Minibinder mutations against a DUF739 family protein

The target was a DUF739 family protein from Catenibacterium sp.

Target sequence: MNEEISFDYSSLRGKIIEQFGTIKNFSEKWGHSYNTVSRKLNNKVSFSLQDIKETSKLLNIEPDEVPKYFFNLKVYKNKL

Starting binder sequence: MEEKKKLEIKMLIKFLTAVAKALLHPEDPKEALKEFKEAAKEFLDVTSSEEAKELLKELLEAEDFEDVIKKIENVDWQGKTKEVVKHIKKN

Co-folded model of the target and the binder:
């Protein structure tokens, strides 16, 4: 763990695979390089609010699901 | 103190949901403004993070839903969340 505070994107990755088959396919539909998307999913770069808006529309994520996909913290041993 | 930390996390999540609703669900701007401000007030009441308090007070000054959108659109919400949670863990 590089820091105690990072995001767990397991649910988001699962949603992407379910709907697009691969992260690469998702990145193409979103209009970003695979490297850019991979860096975001590996906690190297944040999702901006615009990123969250665009990806939520692509993945049909409802507002009450946004915390689960984009704000799921790894910092807690018991996952708060 | 663990109960207070759990409450702060809960209110943070509720507030982030309100940000997402503002971002994705603009069909009723008047209701959206009310709901956003309610969630912001609830988080303001429980957070010990001075940085979060400052942002929340600014957001509560919004006059209409369009003003809310302007105030939230360029905020690094993931970064702010990390800082709030880091602060919670320290206390």
């Amino acid at each position: 763990m590089n820091e105690e505070i990072s995001f767990d994107y397991s649910s988001l990755r699962g949603k992407i695979i379910e709907q697009f088959g691969t992260i690469k396919n998702f990145s193409e539909k979103w209009g970003h390089s695979y490297n850019t998307v991979s860096r975001k999913l590996n906690n190297k770069v944040s999702f901006s609010l615009q990123d969250i808006k665009e990806t939520s529309k692509l993945l049909n994520i409802e507002p009450d699901e946004v915390p689960k996909y984009f704000f799921n913290l790894k910092v807690y041993k018991n996952k708060l | 103190m663990e109960e207070k930390k759990k409450l702060e996390i809960k209110m943070l999540i509720k507030f982030l949901t309100a940000v997402a609703k503002a971002l994705l669900h603009p069909e009723d701007p008047k209701e959206a403004l009310k709901e956003f401000k309610e969630a912001a007030k609830e988080f303001l009441d429980v957070t010990s993070s001075e940085e979060a308090k400052e942002l929340l007070k600014e957001l509560l000054e919004a006059e209409d839903f369009e003003d809310v959108i302007k105030k939230i659109e360029n905020v690094d919400w993931q970064g702010k969340t990390k800082e709030v949670v880091k602060h919670i863990k320290k206390n």

All structures and binding changes here came from a prediction model's view of each variant, and none was measured.

The first step made L16V, Q78M and K82L in the starting binder, the initial incumbent. L16 had packed on target F71, and K82 on target I5 and F7. Q78 had sat against target F7, F47 and F71, hydrogen bonding to Y9 and the backbones of F47 and F70. The predicted call was a large reduction in binding. V16 and L82 kept their partners and M78 packed widely among the aromatics, but its hydrogen bonds were gone. Losing them was a likely cause, since methionine cannot stand in for an amide.

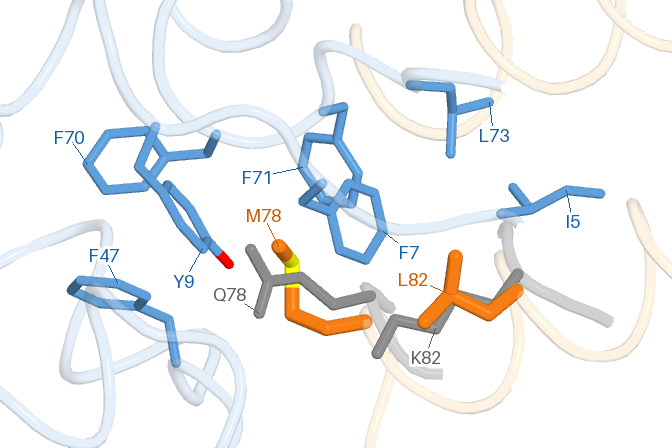
Binder Q78M and K82L near target I5, F7, Y9, F47, F70 and F71, with old side chains gray, new ones orange and target residues blue. Here and below, any dashes link polar atoms that lie close in one sampled model; the text goes by what most predictions agree on, which may be fewer bonds.

Step 2 evaluated I13L, A20E and I72L. Binder I13 had rested on target P67, A20 on P63 and V66, and I72 on L49. The predicted effect was strongly unfavorable. Both new leucines only grazed the target, while E20 lay against P63 and V66. A carboxylate on that nonpolar patch was probably costly, and the looser leucine packing may have added to it.

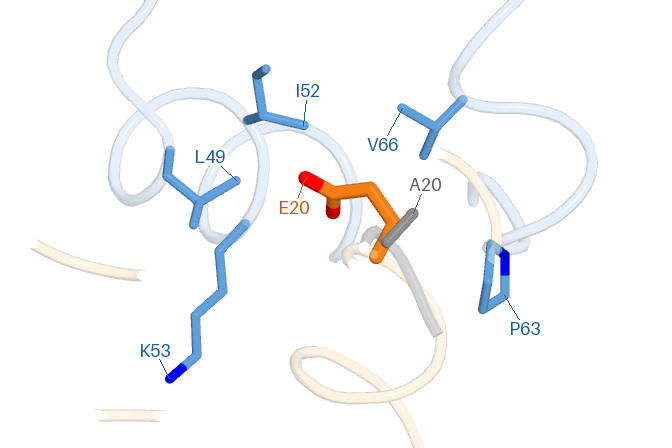
Binder A20E with target L49, I52, K53, P63 and V66.

Step 3 introduced D76M, K86T and K89G. Binder D76, in a loop, had brushed target S46; on helix 5, K86 had packed on target I5 and K89 on V75 and Y76. So edited, the binder was expected to bind far less strongly. M76 found no steady partner, and T86 and G89 hardly reached I5. The pose shifted, and binder Q78 lost target F7 and its bond to Y9. Removing two long side chains, one for helix-weakening glycine, may have unseated helix 5.

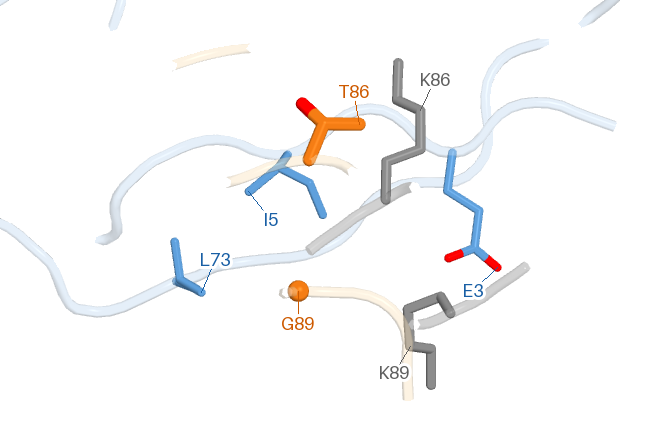
Binder K89G and K86T near target E3, I5 and L73, with the old binder laid onto the new pose.

Step 4 looked at I9L, E73M and K82M. Binder I9 and E73 had only skimmed target L80 and L49, respectively, while K82 had lain on I5 and F7. The prediction was essentially no change in binding, so the incumbent stayed. L9 had no steady contact, M73 packed on target L49 and Q50, and M82 added S6 and L73, though binder T81 lost target F7. Methionine plausibly replaced the nonpolar stem of lysine, but the extra packing brought no net benefit.

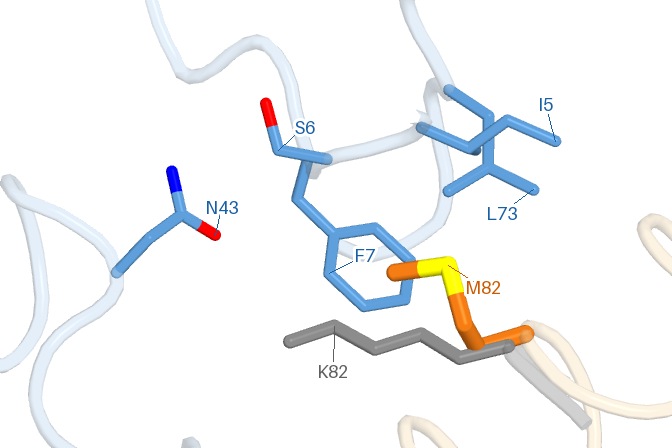
Binder K82M with target I5, S6, F7, N43 and L73.

T17V, K21S and Q78V were evaluated in step 5. Binder T17 had touched target D64, K21 had touched P63, and Q78 had held its three hydrogen bonds among the target's aromatics. The computed call was heavily unfavorable. V17 gained target P67 and S21 kept P63. V78 still met F7, F47 and F71 but formed no hydrogen bonds, again the likeliest source of the loss.

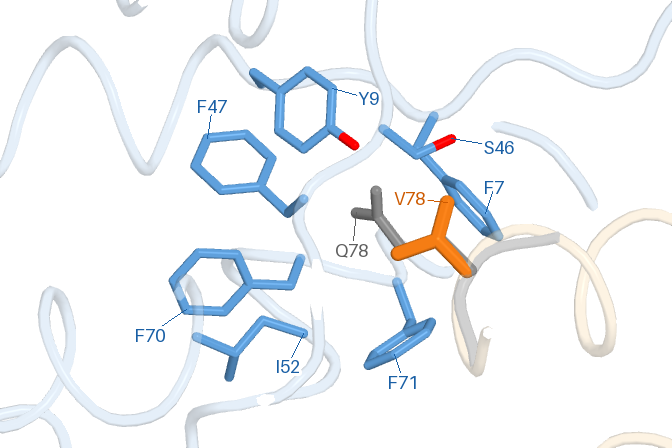
Binder Q78V with target F7, Y9, S46, F47, F70 and F71.

Step 6 combined T17D, A20E and Q78M. Binder T17 had packed on target D64, A20 on P63 and V66, and Q78 had bonded to Y9, F47 and F70. With these mutations, predicted binding was much weaker. No reliable pose emerged, so new contacts could not be read. An acid beside target D64, another on a nonpolar patch and the missing amide could each have contributed.

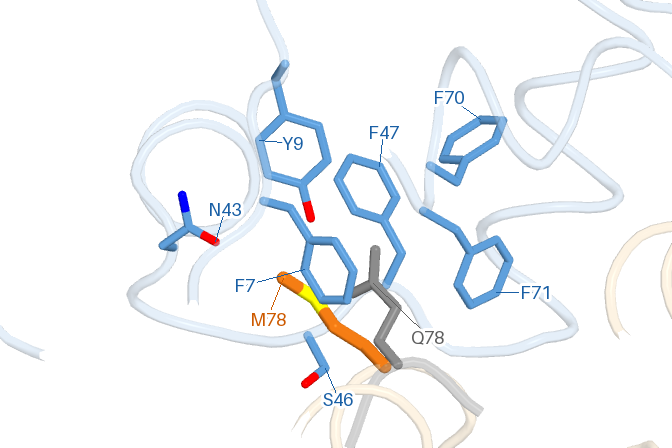
Binder Q78M near target F7, Y9, F47, F70 and F71, with the variant laid onto the earlier design's pose.

Step 7 tried I9L, V19F and L23M. Binder I9 had grazed target L80, V19 had packed on L49, and L23 on L49 and K53. Modelled binding dropped sharply. L9 had no steady partner, and F19 and M23 touched only target L49. Binder W77 lost target L49, and binder T81 lost F7. The bulky ring at 19 may have crowded the packing around L49, though it was never tested alone.

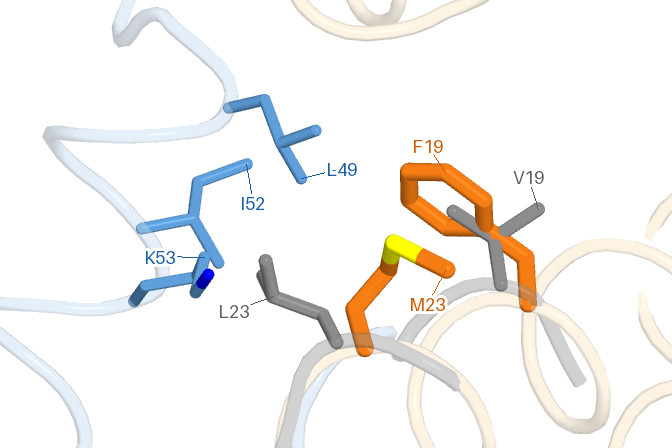
Binder L23M and V19F with target L49, I52 and K53.

Step 8 assessed L23F, E73Q and Q78E. Binder L23 had covered target L49 and K53, E73 had brushed L49, and Q78 had bonded to Y9 and two backbone sites. The predicted call was neutral, leaving the incumbent in place. F23 and Q73 kept the old contacts. E78 retained the aromatic packing and the bonds to target Y9 and F47, losing the one to F70, while binder D76 gained a bond to target S46. Glutamate shares glutamine's shape and can still accept hydrogen bonds, which probably explains the tolerance.

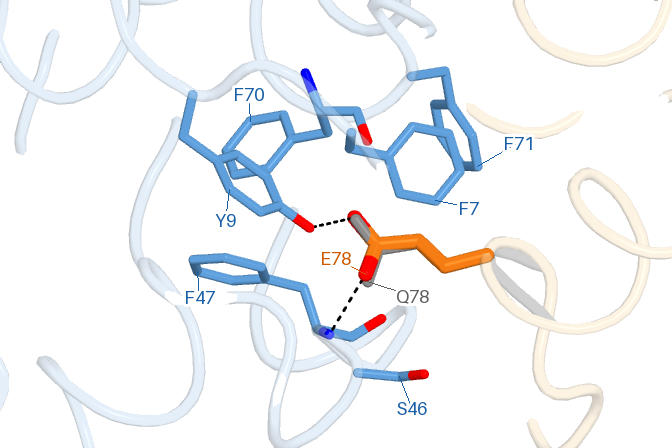
Binder Q78E with target F7, Y9, S46, F47, F70 and F71.

Step 9 made I13Y, L16Y and K89L. Binder I13 had rested on target P67, L16 on F71, and K89 on V75 and Y76. This version was expected to bind much less strongly. Y13 kept P67 and added packing and a backbone hydrogen bond with target F71. Y16 stayed on F71, and L89 kept only V75. These contacts did not explain so large a loss; two tyrosines one turn apart may have been too bulky.

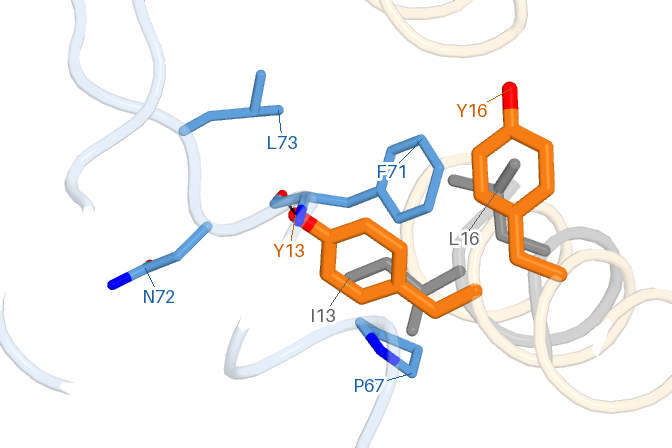
Binder I13Y and L16Y with target P67, F71, N72 and L73.

Step 10 looked at K21I, Q78V and K86V. Binder K21 had touched target P63, K86 had touched I5, and Q78 had packed and bonded in the aromatic cluster. The prediction was a steep fall in binding. I21 kept P63, V86 scarcely met I5, and V78 reached only F7 and S46. Binder T81 also lost target F71. Valine seemed both too short and too nonpolar for position 78.

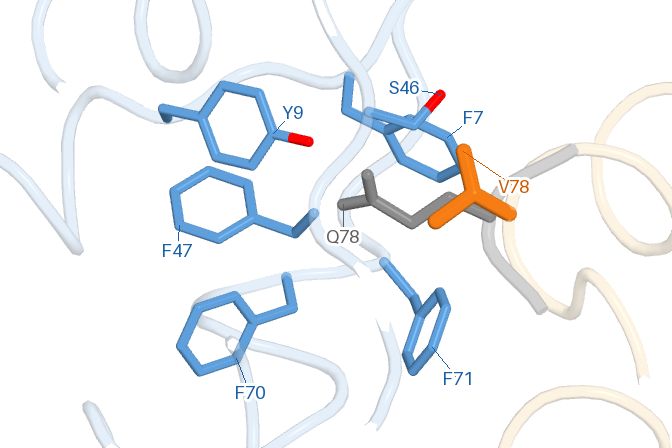
Binder Q78V with target F7, Y9, S46, F47, F70 and F71.

K4E, L23V and K90N were evaluated in step 11. Binder L23 had packed on target L49 and K53, while K4 and K90 had no steady contact. The predicted effect was favorable, and this variant became the incumbent, carrying all three forward. V23 kept both partners, and E4 and N90 stayed off the target, so the contacts left the gain unexplained. Valine may have fitted more easily, or removing two positive charges may have helped.

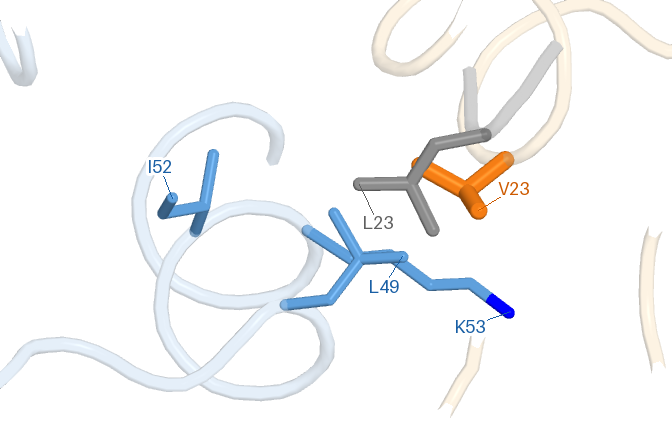
Binder L23V with target L49, I52 and K53.

Step 12 added A20L, V85Y and K89I to the new incumbent. Binder A20 had sat on target P63 and V66, V85 on L73 and Y76, and K89 on Y76. The edited binder was predicted to bind less strongly. L20 traded P63 for P67, Y85 touched I5 and L73, and I89 touched I5 and V75. Binder L24 lost target S56 and K57, and binder I72 lost L49, suggesting that the larger residue at 20 propped the surfaces apart.

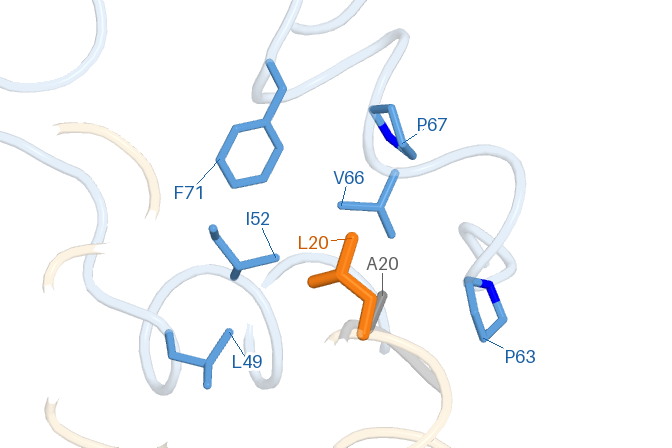
Binder A20L with target L49, P63, V66, P67 and F71.

Step 13 tried T17I, D28E and D67E. Binder T17 had touched target D64, and neither aspartate had a steady partner. The computed call was enhanced binding, so all three mutations passed into a new incumbent. I17 spanned target P63, D64 and P67, while E28 and E67 stayed clear of the target. Nonpolar packing on the two proline rings was the likeliest reason, although no variant isolated it.

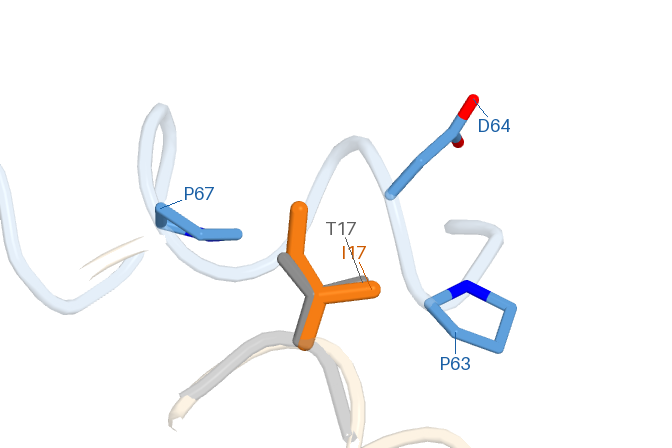
Binder T17I with target P63, D64 and P67.

Step 14 evaluated L56I, W77M and K89I. Binder L56 had no steady target contact, W77 had bridged target L49 and F71, and K89 had skimmed I5 and V75. The predicted effect was unfavorable. I56 stayed off the target, M77 kept both partners and I89 packed on V75. Binder L24 lost target K57, and binder H25 lost a hydrogen bond to target E62. Methionine perhaps filled the space less well than the broad tryptophan ring.

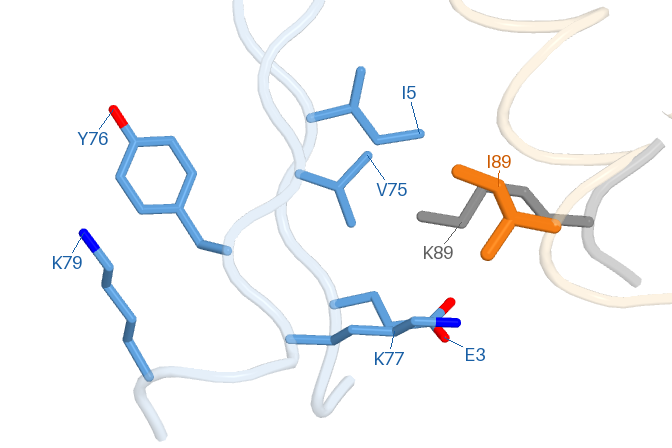
Binder K89I with target E3, I5, V75, Y76, K77 and K79.

Step 15 introduced V23T, E73P and D76Y. Binder V23 had packed on target L49 and K53, while E73 had brushed L49 and D76 had brushed S46. With these changes, binding was expected to be far weaker. The model could not place the binder with confidence. Proline may have distorted helix 4, and threonine may have put a hydroxyl where nonpolar side chains had served.

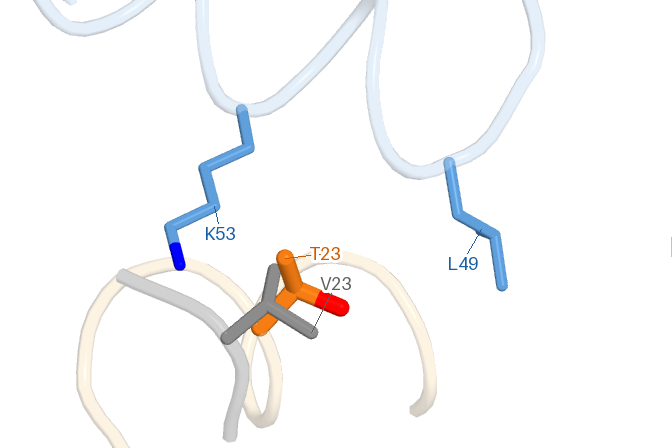
Binder V23T with target L49 and K53.

Step 16 looked at E73W, W77L and K86I. Binder E73 had grazed target L49, W77 had joined L49 to F71, and K86 had lain on I5. The predicted call was greatly reduced binding. W73 and I86 made no steady contact, and L77 reached only F71. Binder V19 also lost target L49, and binder H25 lost its bond to target E62. Thinner coverage of L49 was a plausible cause, and the tryptophan at 73 did not restore it.

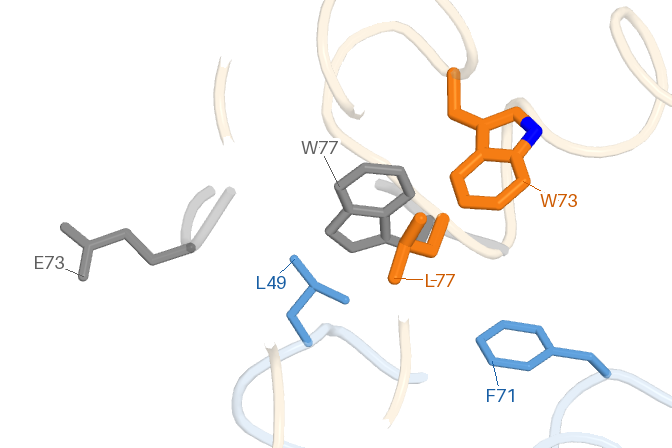
Binder W77L and E73W with target L49 and F71.

I17R, W77I and K82M were assessed in step 17. Binder I17 had covered target P63, D64 and P67, W77 had met L49 and F71, and K82 had met I5 and F7. The computed effect was unfavorable. R17 hydrogen bonded to the backbone of target D64 but left P63. I77 and M82 kept their partners, yet binder V23 lost target L49 and K53. With K82M tolerated earlier, suspicion fell on the smaller residue at 77 and the reduced proline packing at 17.

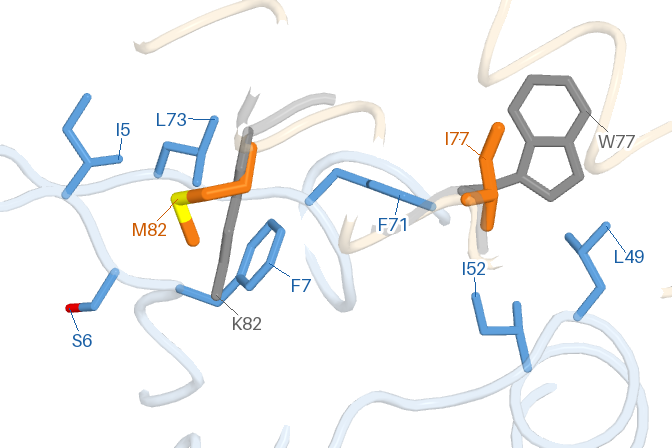
Binder K82M and W77I with target I5, F7, L49, F71 and L73.

Step 18 made A20I, I72N and Q78L. Binder A20 had rested on target P63 and V66, I72 on L49, and Q78 had bonded to Y9, F47 and F70. So mutated, the binder was predicted to bind far less strongly. No dependable pose was found. Bulk at 20, a polar group against target L49 and a side chain unable to hydrogen bond at 78 were all plausible liabilities.

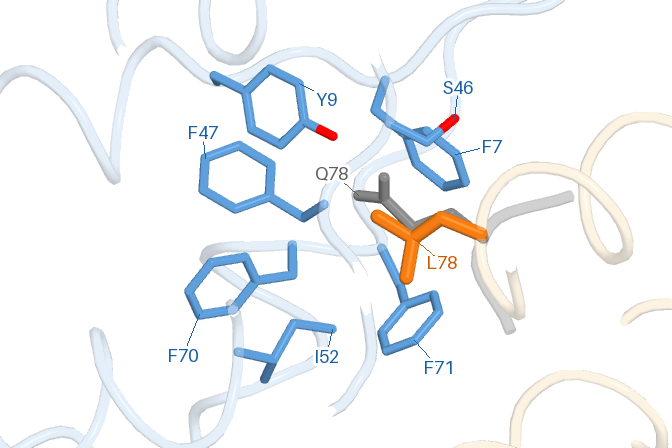
Binder Q78L with target F7, Y9, S46, F47, F70 and F71.

The best design overall was the incumbent from step 13, carrying K4E, T17I, L23V, D28E, D67E and K90N. It was predicted to bind better than the start, with a confidently modelled interface.

Final binder sequence: MEEEKKLEIKMLIKFLIAVAKAVLHPEEPKEALKEFKEAAKEFLDVTSSEEAKELLKELLEAEDFEEVIKKIENVDWQGKTKEVVKHIKNN

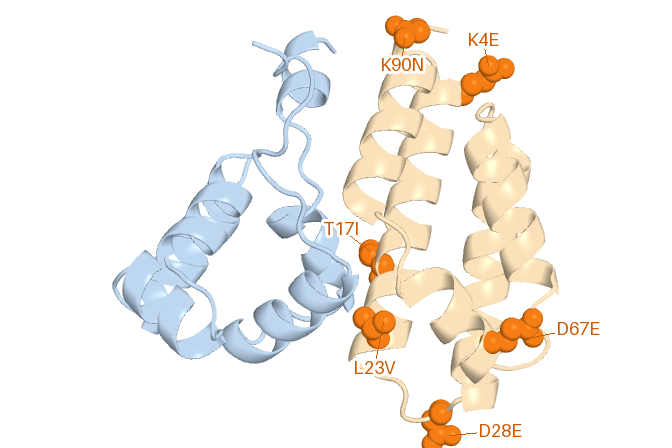
The final complex, with the target pale blue, the binder pale orange and side chains that differ from the start as orange spheres.

Because mutations always came in threes, preferences at single positions remained inferences. The most consistent was for a hydrogen-bonding side chain at binder position 78, lying among target F7, F47 and F71 and reaching Y9 and the nearby backbone. The predictions favored glutamine and tolerated glutamate, while every variant with methionine, valine or leucine there fared far worse. They also favored keeping binder W77 across target L49 and F71, with binder V19 and I72 completing the cover on L49.

On binder helix 1, the predictions favored mostly aliphatic packing: I13 and I17 on the target's prolines, L16 on target F71, a small alanine at 20 against target P63 and V66, and L24 on target K53, S56, K57 and P63. The best design had valine at 23, though leucine and phenylalanine were accommodated. On helix 5, lysine or methionine suited position 82 against target I5 and F7, with binder V85 on target L73. The changes to avoid, by these predictions, were bulk or charge at 20, aromatics at 13, 16 and 19, smaller residues at 77, and any added packing bought at the cost of the hydrogen bonds at 78.